An arginine in a loop of the target, an FHA domain-containing protein from an unclassified cyanobacterium, draws side chains from both halves of an antibody Fv. The structures and binding outcomes described here are computational estimates, and none has been measured.

Target: MITVTLLHPTQPVTVQTWSFDTKLTIAIGRATENDVVIYSPVVSRHHVEIQFTQTYWNLVNLGTNGTYIDGKLIQEISVTDGLIVRLARTGPRIQIYLDRPVETTPPLTLADWYNPPFGEGVTVSFEQ

Starting Fv: VH: QVQLQQSGTELKKPGASVKISCKATGYTSTDYLMEWIKQRPGHGLEWIGEIYLESGNANYNENFKGKATFTANTSSNTVYMQLSSLTSEDSAVYYCARHDLKTNVVYWGQGTLVTVSA VL: DIVMTQSQKFMSTSVGDRVSVTCKASQNIYGLLAWYQEKPGQSPKTLIYSATNRFSGVPDRFTGSASGTDFTLTITNVQSEDLAEYFCQQLLSLPLTFGGGTKLEIK

Modelled complex:
Amino acid sequence: MITVTLLHPTQPVTVQTWSFDTKLTIAIGRATENDVVIYSPVVSRHHVEIQFTQTYWNLVNLGTNGTYIDGKLIQEISVTDGLIVRLARTGPRIQIYLDRPVETTPPLTLADWYNPPFGEGVTVSFEQ
Amino acid sequence: QVQLQQSGTELKKPGASVKISCKATGYTSTDYLMEWIKQRPGHGLEWIGEIYLESGNANYNENFKGKATFTANTSSNTVYMQLSSLTSEDSAVYYCARHDLKTNVVYWGQGTLVTVSA
Amino acid sequence: DIVMTQSQKFMSTSVGDRVSVTCKASQNIYGLLAWYQEKPGQSPKTLIYSATNRFSGVPDRFTGSASGTDFTLTITNVQSEDLAEYFCQQLLSLPLTFGGGTKLEIK
Repeated sequence: MITVTLLHPTQPVTVQTWSFDTKLTIAIGRATENDVVIYSPVVSRHHVEIQFTQTYWNLVNLGTNGTYIDGKLIQEISVTDGLIVRLARTGPRIQIYLDRPVETTPPLTLADWYNPPFGEGVTVSFEQ
Repeated sequence: QVQLQQSGTELKKPGASVKISCKATGYTSTDYLMEWIKQRPGHGLEWIGEIYLESGNANYNENFKGKATFTANTSSNTVYMQLSSLTSEDSAVYYCARHDLKTNVVYWGQGTLVTVSA
Repeated sequence: DIVMTQSQKFMSTSVGDRVSVTCKASQNIYGLLAWYQEKPGQSPKTLIYSATNRFSGVPDRFTGSASGTDFTLTITNVQSEDLAEYFCQQLLSLPLTFGGGTKLEIK
């Protein structure tokens, strides 16, 4: 089981959570065909992919605007529980939890919490 | 108000090294990148690299790998750039600049003149 | 690498005029562009962040605008103290490249 949370840009709250029980590949990006859809202009249509490799979860950057962990530009990394990943240098952050349920908050309106500069936004998506 | 204070002017001989400091005060968070920029007369502005203060992780311009090394002291909000094996090509004004990732605002230090001469 | 092009290296104008400094990115940078002013003998300072937002304390005669990959810093009612070199920088992806600069001279 893997859980992906979208973090609020300025406050210590979760915007949205996605949980996957049986999937072995989790696609993340701005395009609506992703498993985790994050609308932000700087997030690539297909930005990262989290893949189970028989023994561990691996995160691979596919986005042209890069993926950052603790300020370091990465191409590929093993996922650890609680890993925080920034999509693009100035973009939204996600947090990845392994094999544990994560308590969620109700979705918040982005207008009250996120007012980005030109061309940046975080869109809350409902997942089925 | 965010303010960046850089260390003073340096006069060095070829082959030496220099370490420049940049201290941030009036800060709002540690979620920022400290950029380092080189300016020589007639060469405009060159991005050297950046360091994420909270982690000490750095990204370097390929042209400056092996020349510049960044370190950070998180408790004092201070970052350092060391330039090694100095040549006359390293004579420049060096700026630190803070990119606040929450606001997207960039704040500049006052600059540090480094002069390398025999 | 993203190339930032300021095609005019020098511009000359008169007090009271309107002038536009242009910057073109080689690819989409999603408005992650800053404009900097460097007056003689001073360090650069931020005029505009995120392409269109005026930094605190910057006079309202300075405006930033964007159309696709074309970015413009417009100065209306130019003043003698606007004598400076103006730089753009993209802040999207590494290396964080600058434009070559535009020196504005006041007659």

Numbering is sequential along each chain. Binder residues carry VH or VL, and all others are the target's.

The arginine is R89. It forms salt bridges with VH E35 and VH E50, hydrogen-bonds to VH H99 and the VL L91 backbone, and rests against VH L33 and VL L96. CDR-H2 follows the loop from D70 to L73, VH D31 pairs with R86, and VL Y30 covers P41 and V42. Each variant is built on the incumbent, the best design so far, and compared with it.

## VH E50→Q + VL G31→F

VH E50 is a salt-bridge partner of R89, while VL G31 has no persistent contact. The predicted verdict is severely detrimental, and the Fv cannot be placed reliably on the target. Glutamine keeps the shape of glutamate without its charge, which probably weakens the hold on R89, though the new phenylalanine could also crowd the interface.

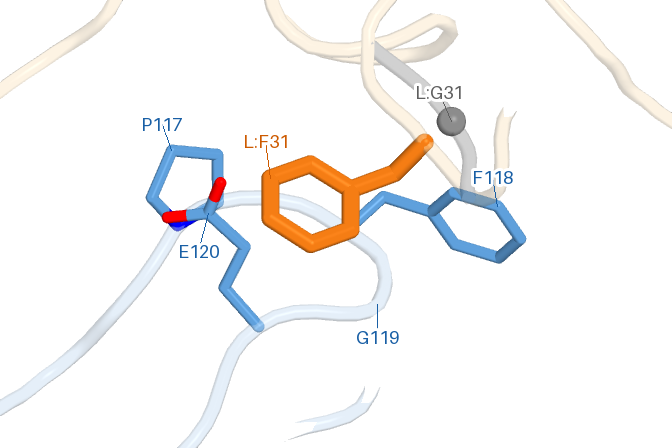
VL G31→F overlaid on the incumbent's pose near P117, F118, G119 and E120, with the old side chain gray, the new one orange and target residues blue. In every panel, a dashed line is a polar contact in that particular model; only those that persist from model to model count as bonds in the text.

## VH S55→D + VL T52→E

VH S55 lies against D70 and hydrogen-bonds to its backbone; VL T52 makes no regular contact. This variant is expected to be far less able to bind, and its position on the target is uncertain. Repulsion between the new aspartate and D70 is a plausible cause, but the VL mutation may contribute.

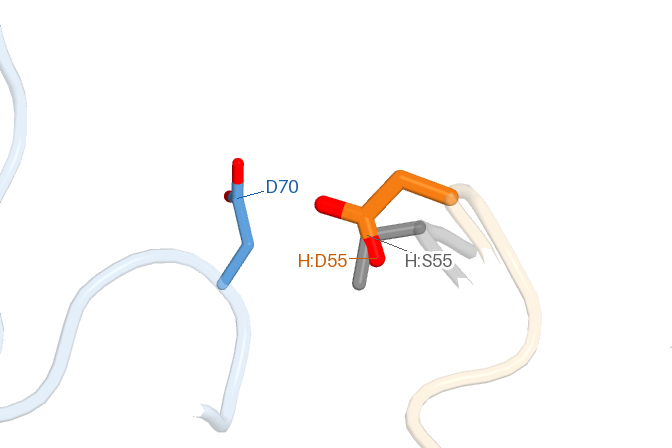
VH S55→D beside target D70.

## VH N57→Y

VH N57 hydrogen-bonds to the D70 backbone and leans on K72. The binder with tyrosine here is predicted to underperform the incumbent. The ring still meets K72, but the D70 bond disappears and the Fv moves. The VH A58 bond to K72, the VH N59 bond to L73 and the VH L33 contact with R89 go too. A compact amide seems to keep CDR-H2 aligned in a way the ring cannot.

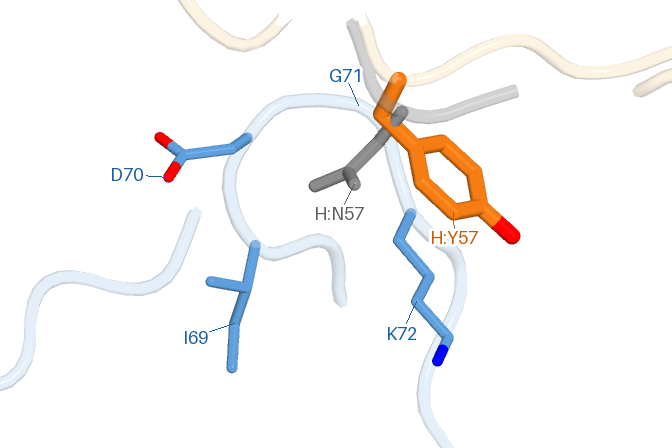
VH N57→Y with target I69, D70, G71 and K72.

## VH Y52→K + VH S55→N

VH Y52 covers D70 and G71, next to the bond from VH S55 to the D70 backbone. For target binding, the pair presumably leaves the design on par with the incumbent, which stays. Lysine touches only D70, asparagine preserves the backbone bond, and VH L33 slips off R89. A neutral hydrogen-bond donor may be all that VH position 55 needs.

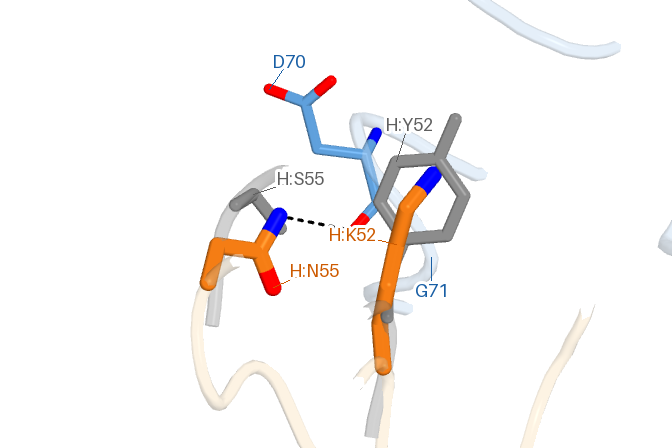
VH Y52→K + VH S55→N with target D70 and G71.

## VL S50→G + VL L94→Y

VL S50 only grazes P117, and VL L94 sits against L73. The computed verdict is detrimental. The tyrosine meets Y68 and R89 instead of L73, the glycine brushes E120 and V122, and VL L32 gains contact with V42. However, VH N59 loses its bond to the L73 backbone. The larger ring may disturb that edge of the site, although its effect cannot be separated from the glycine's.

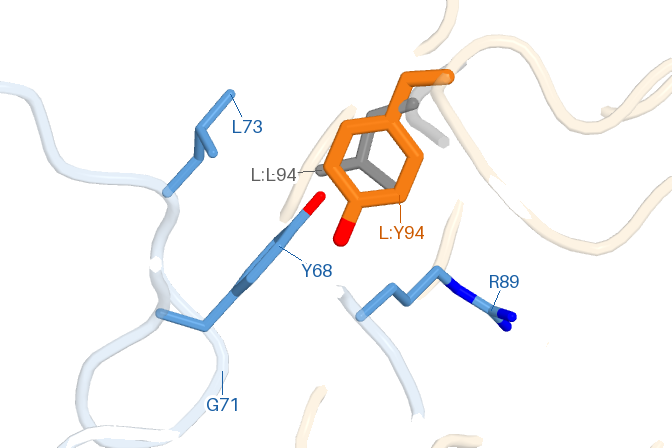
VL L94→Y among target Y68, G71, L73 and R89.

## VH E50→D + VL A51→L

VH E50 pairs with R89, and VL A51 has no lasting contact. The variant is thought to be less able to bind. Aspartate keeps the salt bridge, leucine reaches F118, and VL T52 gains a bond to the G119 backbone, but the VL L91 backbone lets go of R89. Either mutation could shift the fit around the arginine, and the peripheral gains apparently do not compensate.

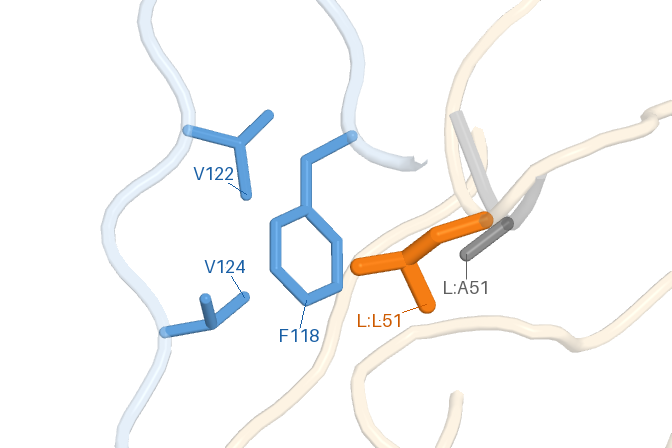
VL A51→L with target F118, V122 and V124.

## VH S29→Y

VH S29, in CDR-H1, does not consistently touch the target. The binder with tyrosine is predicted to match the incumbent, and the mutation is not kept. The ring finds no partner either, which probably explains why the added bulk makes no difference.

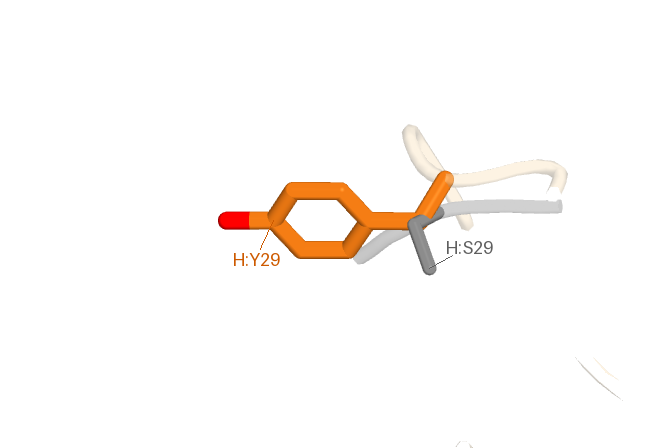
VH S29→Y, with no target residue near enough to draw.

## VH Y52→F + VL Y30→F

VH Y52 lies over D70 and G71, and VL Y30 over P41 and V42. In modelled binding, removing both hydroxyls leaves the design level with the incumbent, which remains in place. Each phenylalanine keeps its predecessor's contacts, though VH L33 again leaves R89. The hydroxyls appear dispensable.

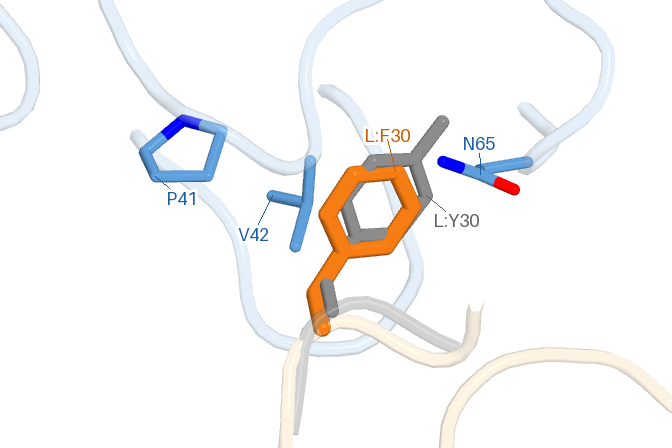
VL Y30→F with target P41, V42 and N65.

## VH N59→I + VL L32→R

VH N59 hydrogen-bonds to the backbone of G71 and L73, while VL L32 skims V42, T90 and E120. The predicted verdict is strongly detrimental, with no dependable model of the complex. An isoleucine side chain cannot make the asparagine's bonds. The long, positive arginine may also fit poorly near T90, so the cause remains unresolved.

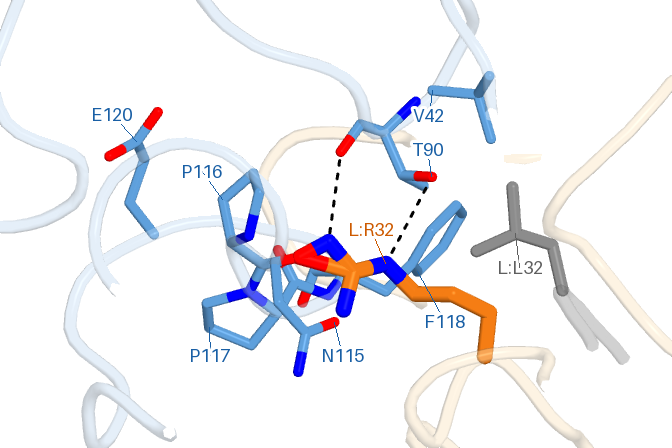
VL L32→R near target V42, T90, P117, F118 and E120.

## VH K102→Y + VL L32→E

Both original residues make only marginal contact, VH K102 with P9 and T10, and VL L32 with V42, T90 and E120. The variant is expected to be better able to bind, and it becomes the incumbent. The tyrosine settles against T10, and the glutamate both touches and hydrogen-bonds to T90. The Fv moves, loosening VH L33 from R89. Firmer contact at these loose spots likely explains the gain, but neither mutation can be credited alone.

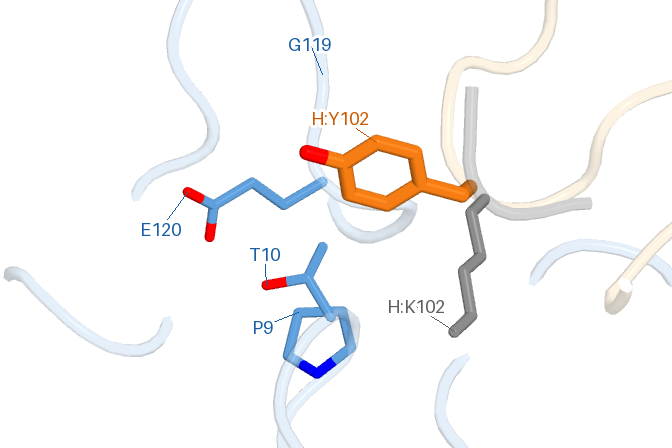
VH K102→Y with target P9, T10, G119 and E120.

## VH D31→R + VL L96→I

VH D31 forms a salt bridge with R86, and VL L96 flanks R89. The binder with both mutations is predicted to fall short of the incumbent. Isoleucine maintains contact with R89, whereas the new arginine gives up the salt bridge and comes close to R93, another positive residue. The charge reversal is the likelier cause.

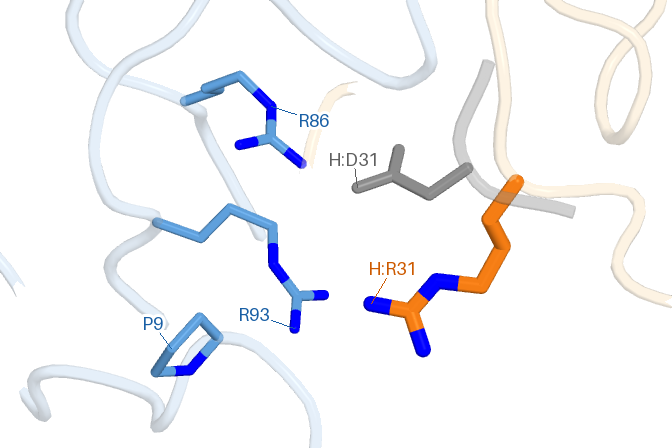
VH D31→R near target P9, R86 and R93.

## VH E50→R

This mutation reverses the charge of VH E50, a salt-bridge partner of R89. It presumably makes binding far inferior to the incumbent's, and no trustworthy placement emerges. Attraction to R89 would become repulsion. Taken with the glutamine and aspartate variants, both of which carried another mutation, this suggests that the position needs negative charge and perhaps glutamate's reach.

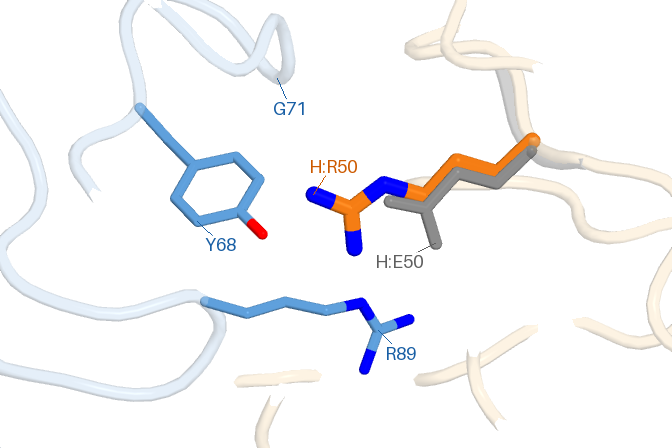
VH E50→R overlaid on the incumbent's pose near target Y68, G71 and R89.

## VH H99→N

VH H99 hydrogen-bonds to R89 from CDR-H3. The computed verdict on asparagine is severely detrimental. The shorter side chain hardly reaches R89. VH L101 gains contact with T90, but VL E32 loses its packing there, and both VL Y30 and VL L92 come off V42. Histidine therefore seems to secure the arginine and help seat VL as well.

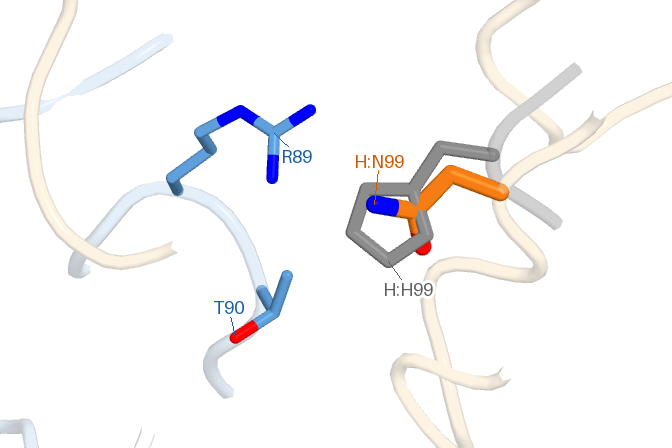
VH H99→N beside target R89 and T90.

## VH L33→Y

In the incumbent, VH L33 makes only glancing contact with G71 and R89. The tyrosine variant is thought to be better able to bind and takes over as incumbent. Its ring lies against both residues, and it hydrogen-bonds to the G71 backbone. Tyrosine probably fills space that leucine left open, linking the arginine to the loop held by CDR-H2.

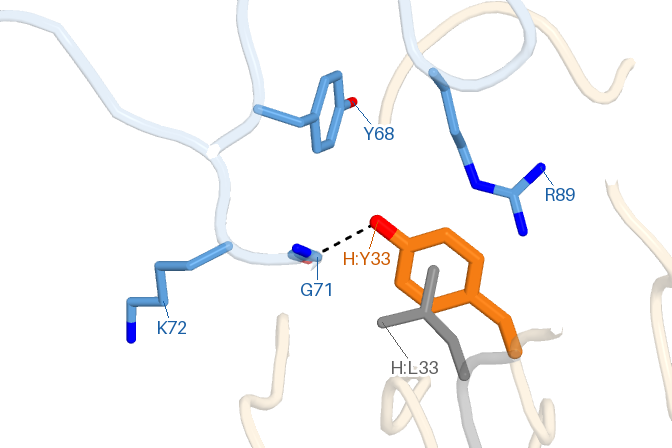
VH L33→Y among target Y68, G71, K72 and R89.

## VL S93→N

VL S93, in CDR-L3, has no stable contact with the target. The binder with asparagine is predicted to outbind the incumbent, so the mutation is carried forward. The new side chain just brushes T64, N65 and G66. Such light contact does not clearly explain the gain.

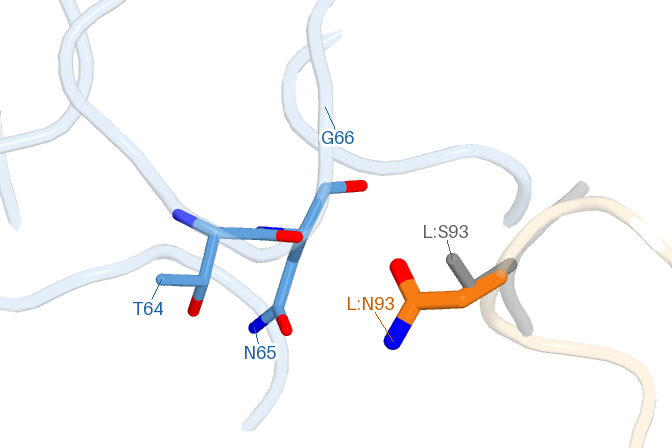
VL S93→N with target T64, N65 and G66.

## VH Y33→R + VL L92→A

VH Y33 lies against G71 and R89 and bonds to the G71 backbone, while VL L92 contacts V42 and N65. In predicted binding, the pair makes the design far inferior to the incumbent, and the Fv has no well-defined placement. Arginine would bring positive charge next to R89, and alanine would remove most of the leucine's surface. Either could be responsible.

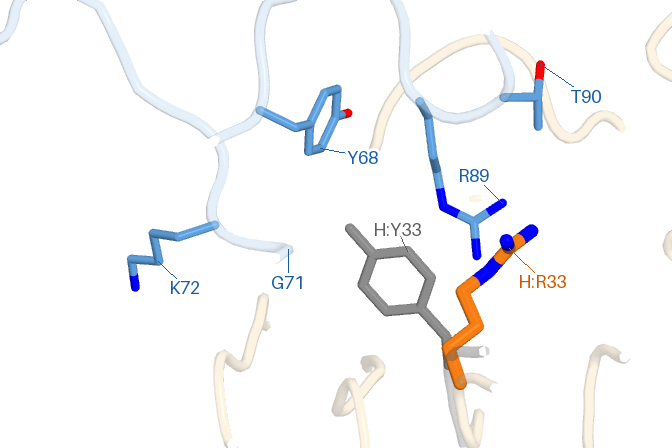
VH Y33→R overlaid on the incumbent's pose near target Y68, G71, K72, R89 and T90.

## VH L101→W

VH L101 lightly touches R86, R89 and T90. The predicted verdict on tryptophan is strongly detrimental. The indole presses against R86 and T90, but VH Y33 loses both its packing and its bond at G71, bonding to the R89 backbone instead. The bulky ring seems to gain its contacts by displacing a more valuable neighbor.

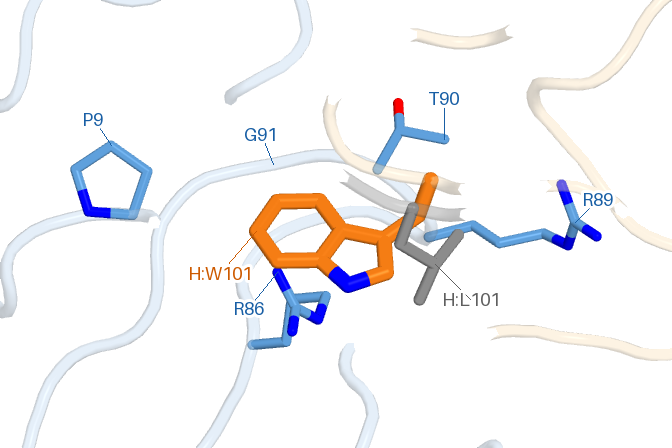
VH L101→W among target P9, R86, R89, T90 and G91.

## What the target wants

The best design carries VH L33→Y + VH K102→Y + VL L32→E + VL S93→N. It is predicted to bind far better than the starting Fv, and its interface is modelled with confidence.

Final Fv: VH: QVQLQQSGTELKKPGASVKISCKATGYTSTDYYMEWIKQRPGHGLEWIGEIYLESGNANYNENFKGKATFTANTSSNTVYMQLSSLTSEDSAVYYCARHDLYTNVVYWGQGTLVTVSA VL: DIVMTQSQKFMSTSVGDRVSVTCKASQNIYGELAWYQEKPGQSPKTLIYSATNRFSGVPDRFTGSASGTDFTLTITNVQSEDLAEYFCQQLLNLPLTFGGGTKLEIK

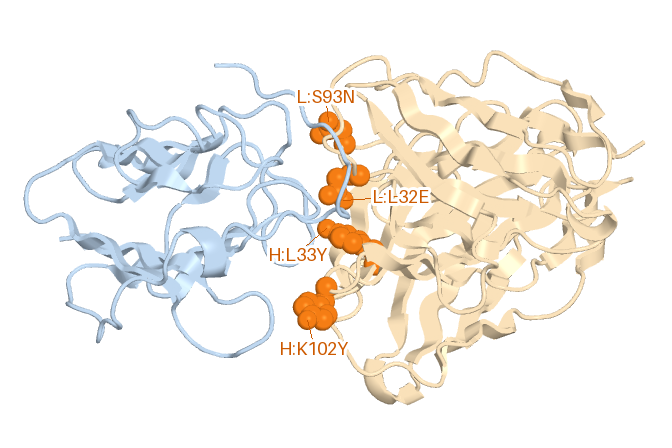
The whole final complex, with the target pale blue, the binder pale orange and side chains that differ from the start as orange spheres.

The predictions favor enclosing R89 with the acids VH E35 and VH E50, hydrogen bonds from VH H99 and the VL L91 backbone, and packing from VH Y33 and VL L96. VH E35 is never varied, so its role rests on the modelled contact alone. VH Y33 also reaches the G71 backbone, a useful pairing of ring and hydroxyl.

Along D70 to L73, they favor compact, neutral polar side chains that bond to the target's backbone: serine or asparagine at VH 55, and asparagine at VH 57 and probably VH 59. VH 52 is more permissive. Elsewhere the favored design has an acid at VH 31 for R86, an aromatic ring at VL 30 over P41 and V42, leucines at VL 92 and VL 94, and asparagine at VL 93. VH Y102 against T10 and VL E32 against T90 are supported as a pair.

The predictions argue against positive charge facing R89 or R86, a shorter side chain at VH 99, a bulky ring at VH 57 or VH 101, and probably an acid beside D70. New contacts tend not to pay when they cost existing hydrogen bonds to R89 or the D70 to L73 loop.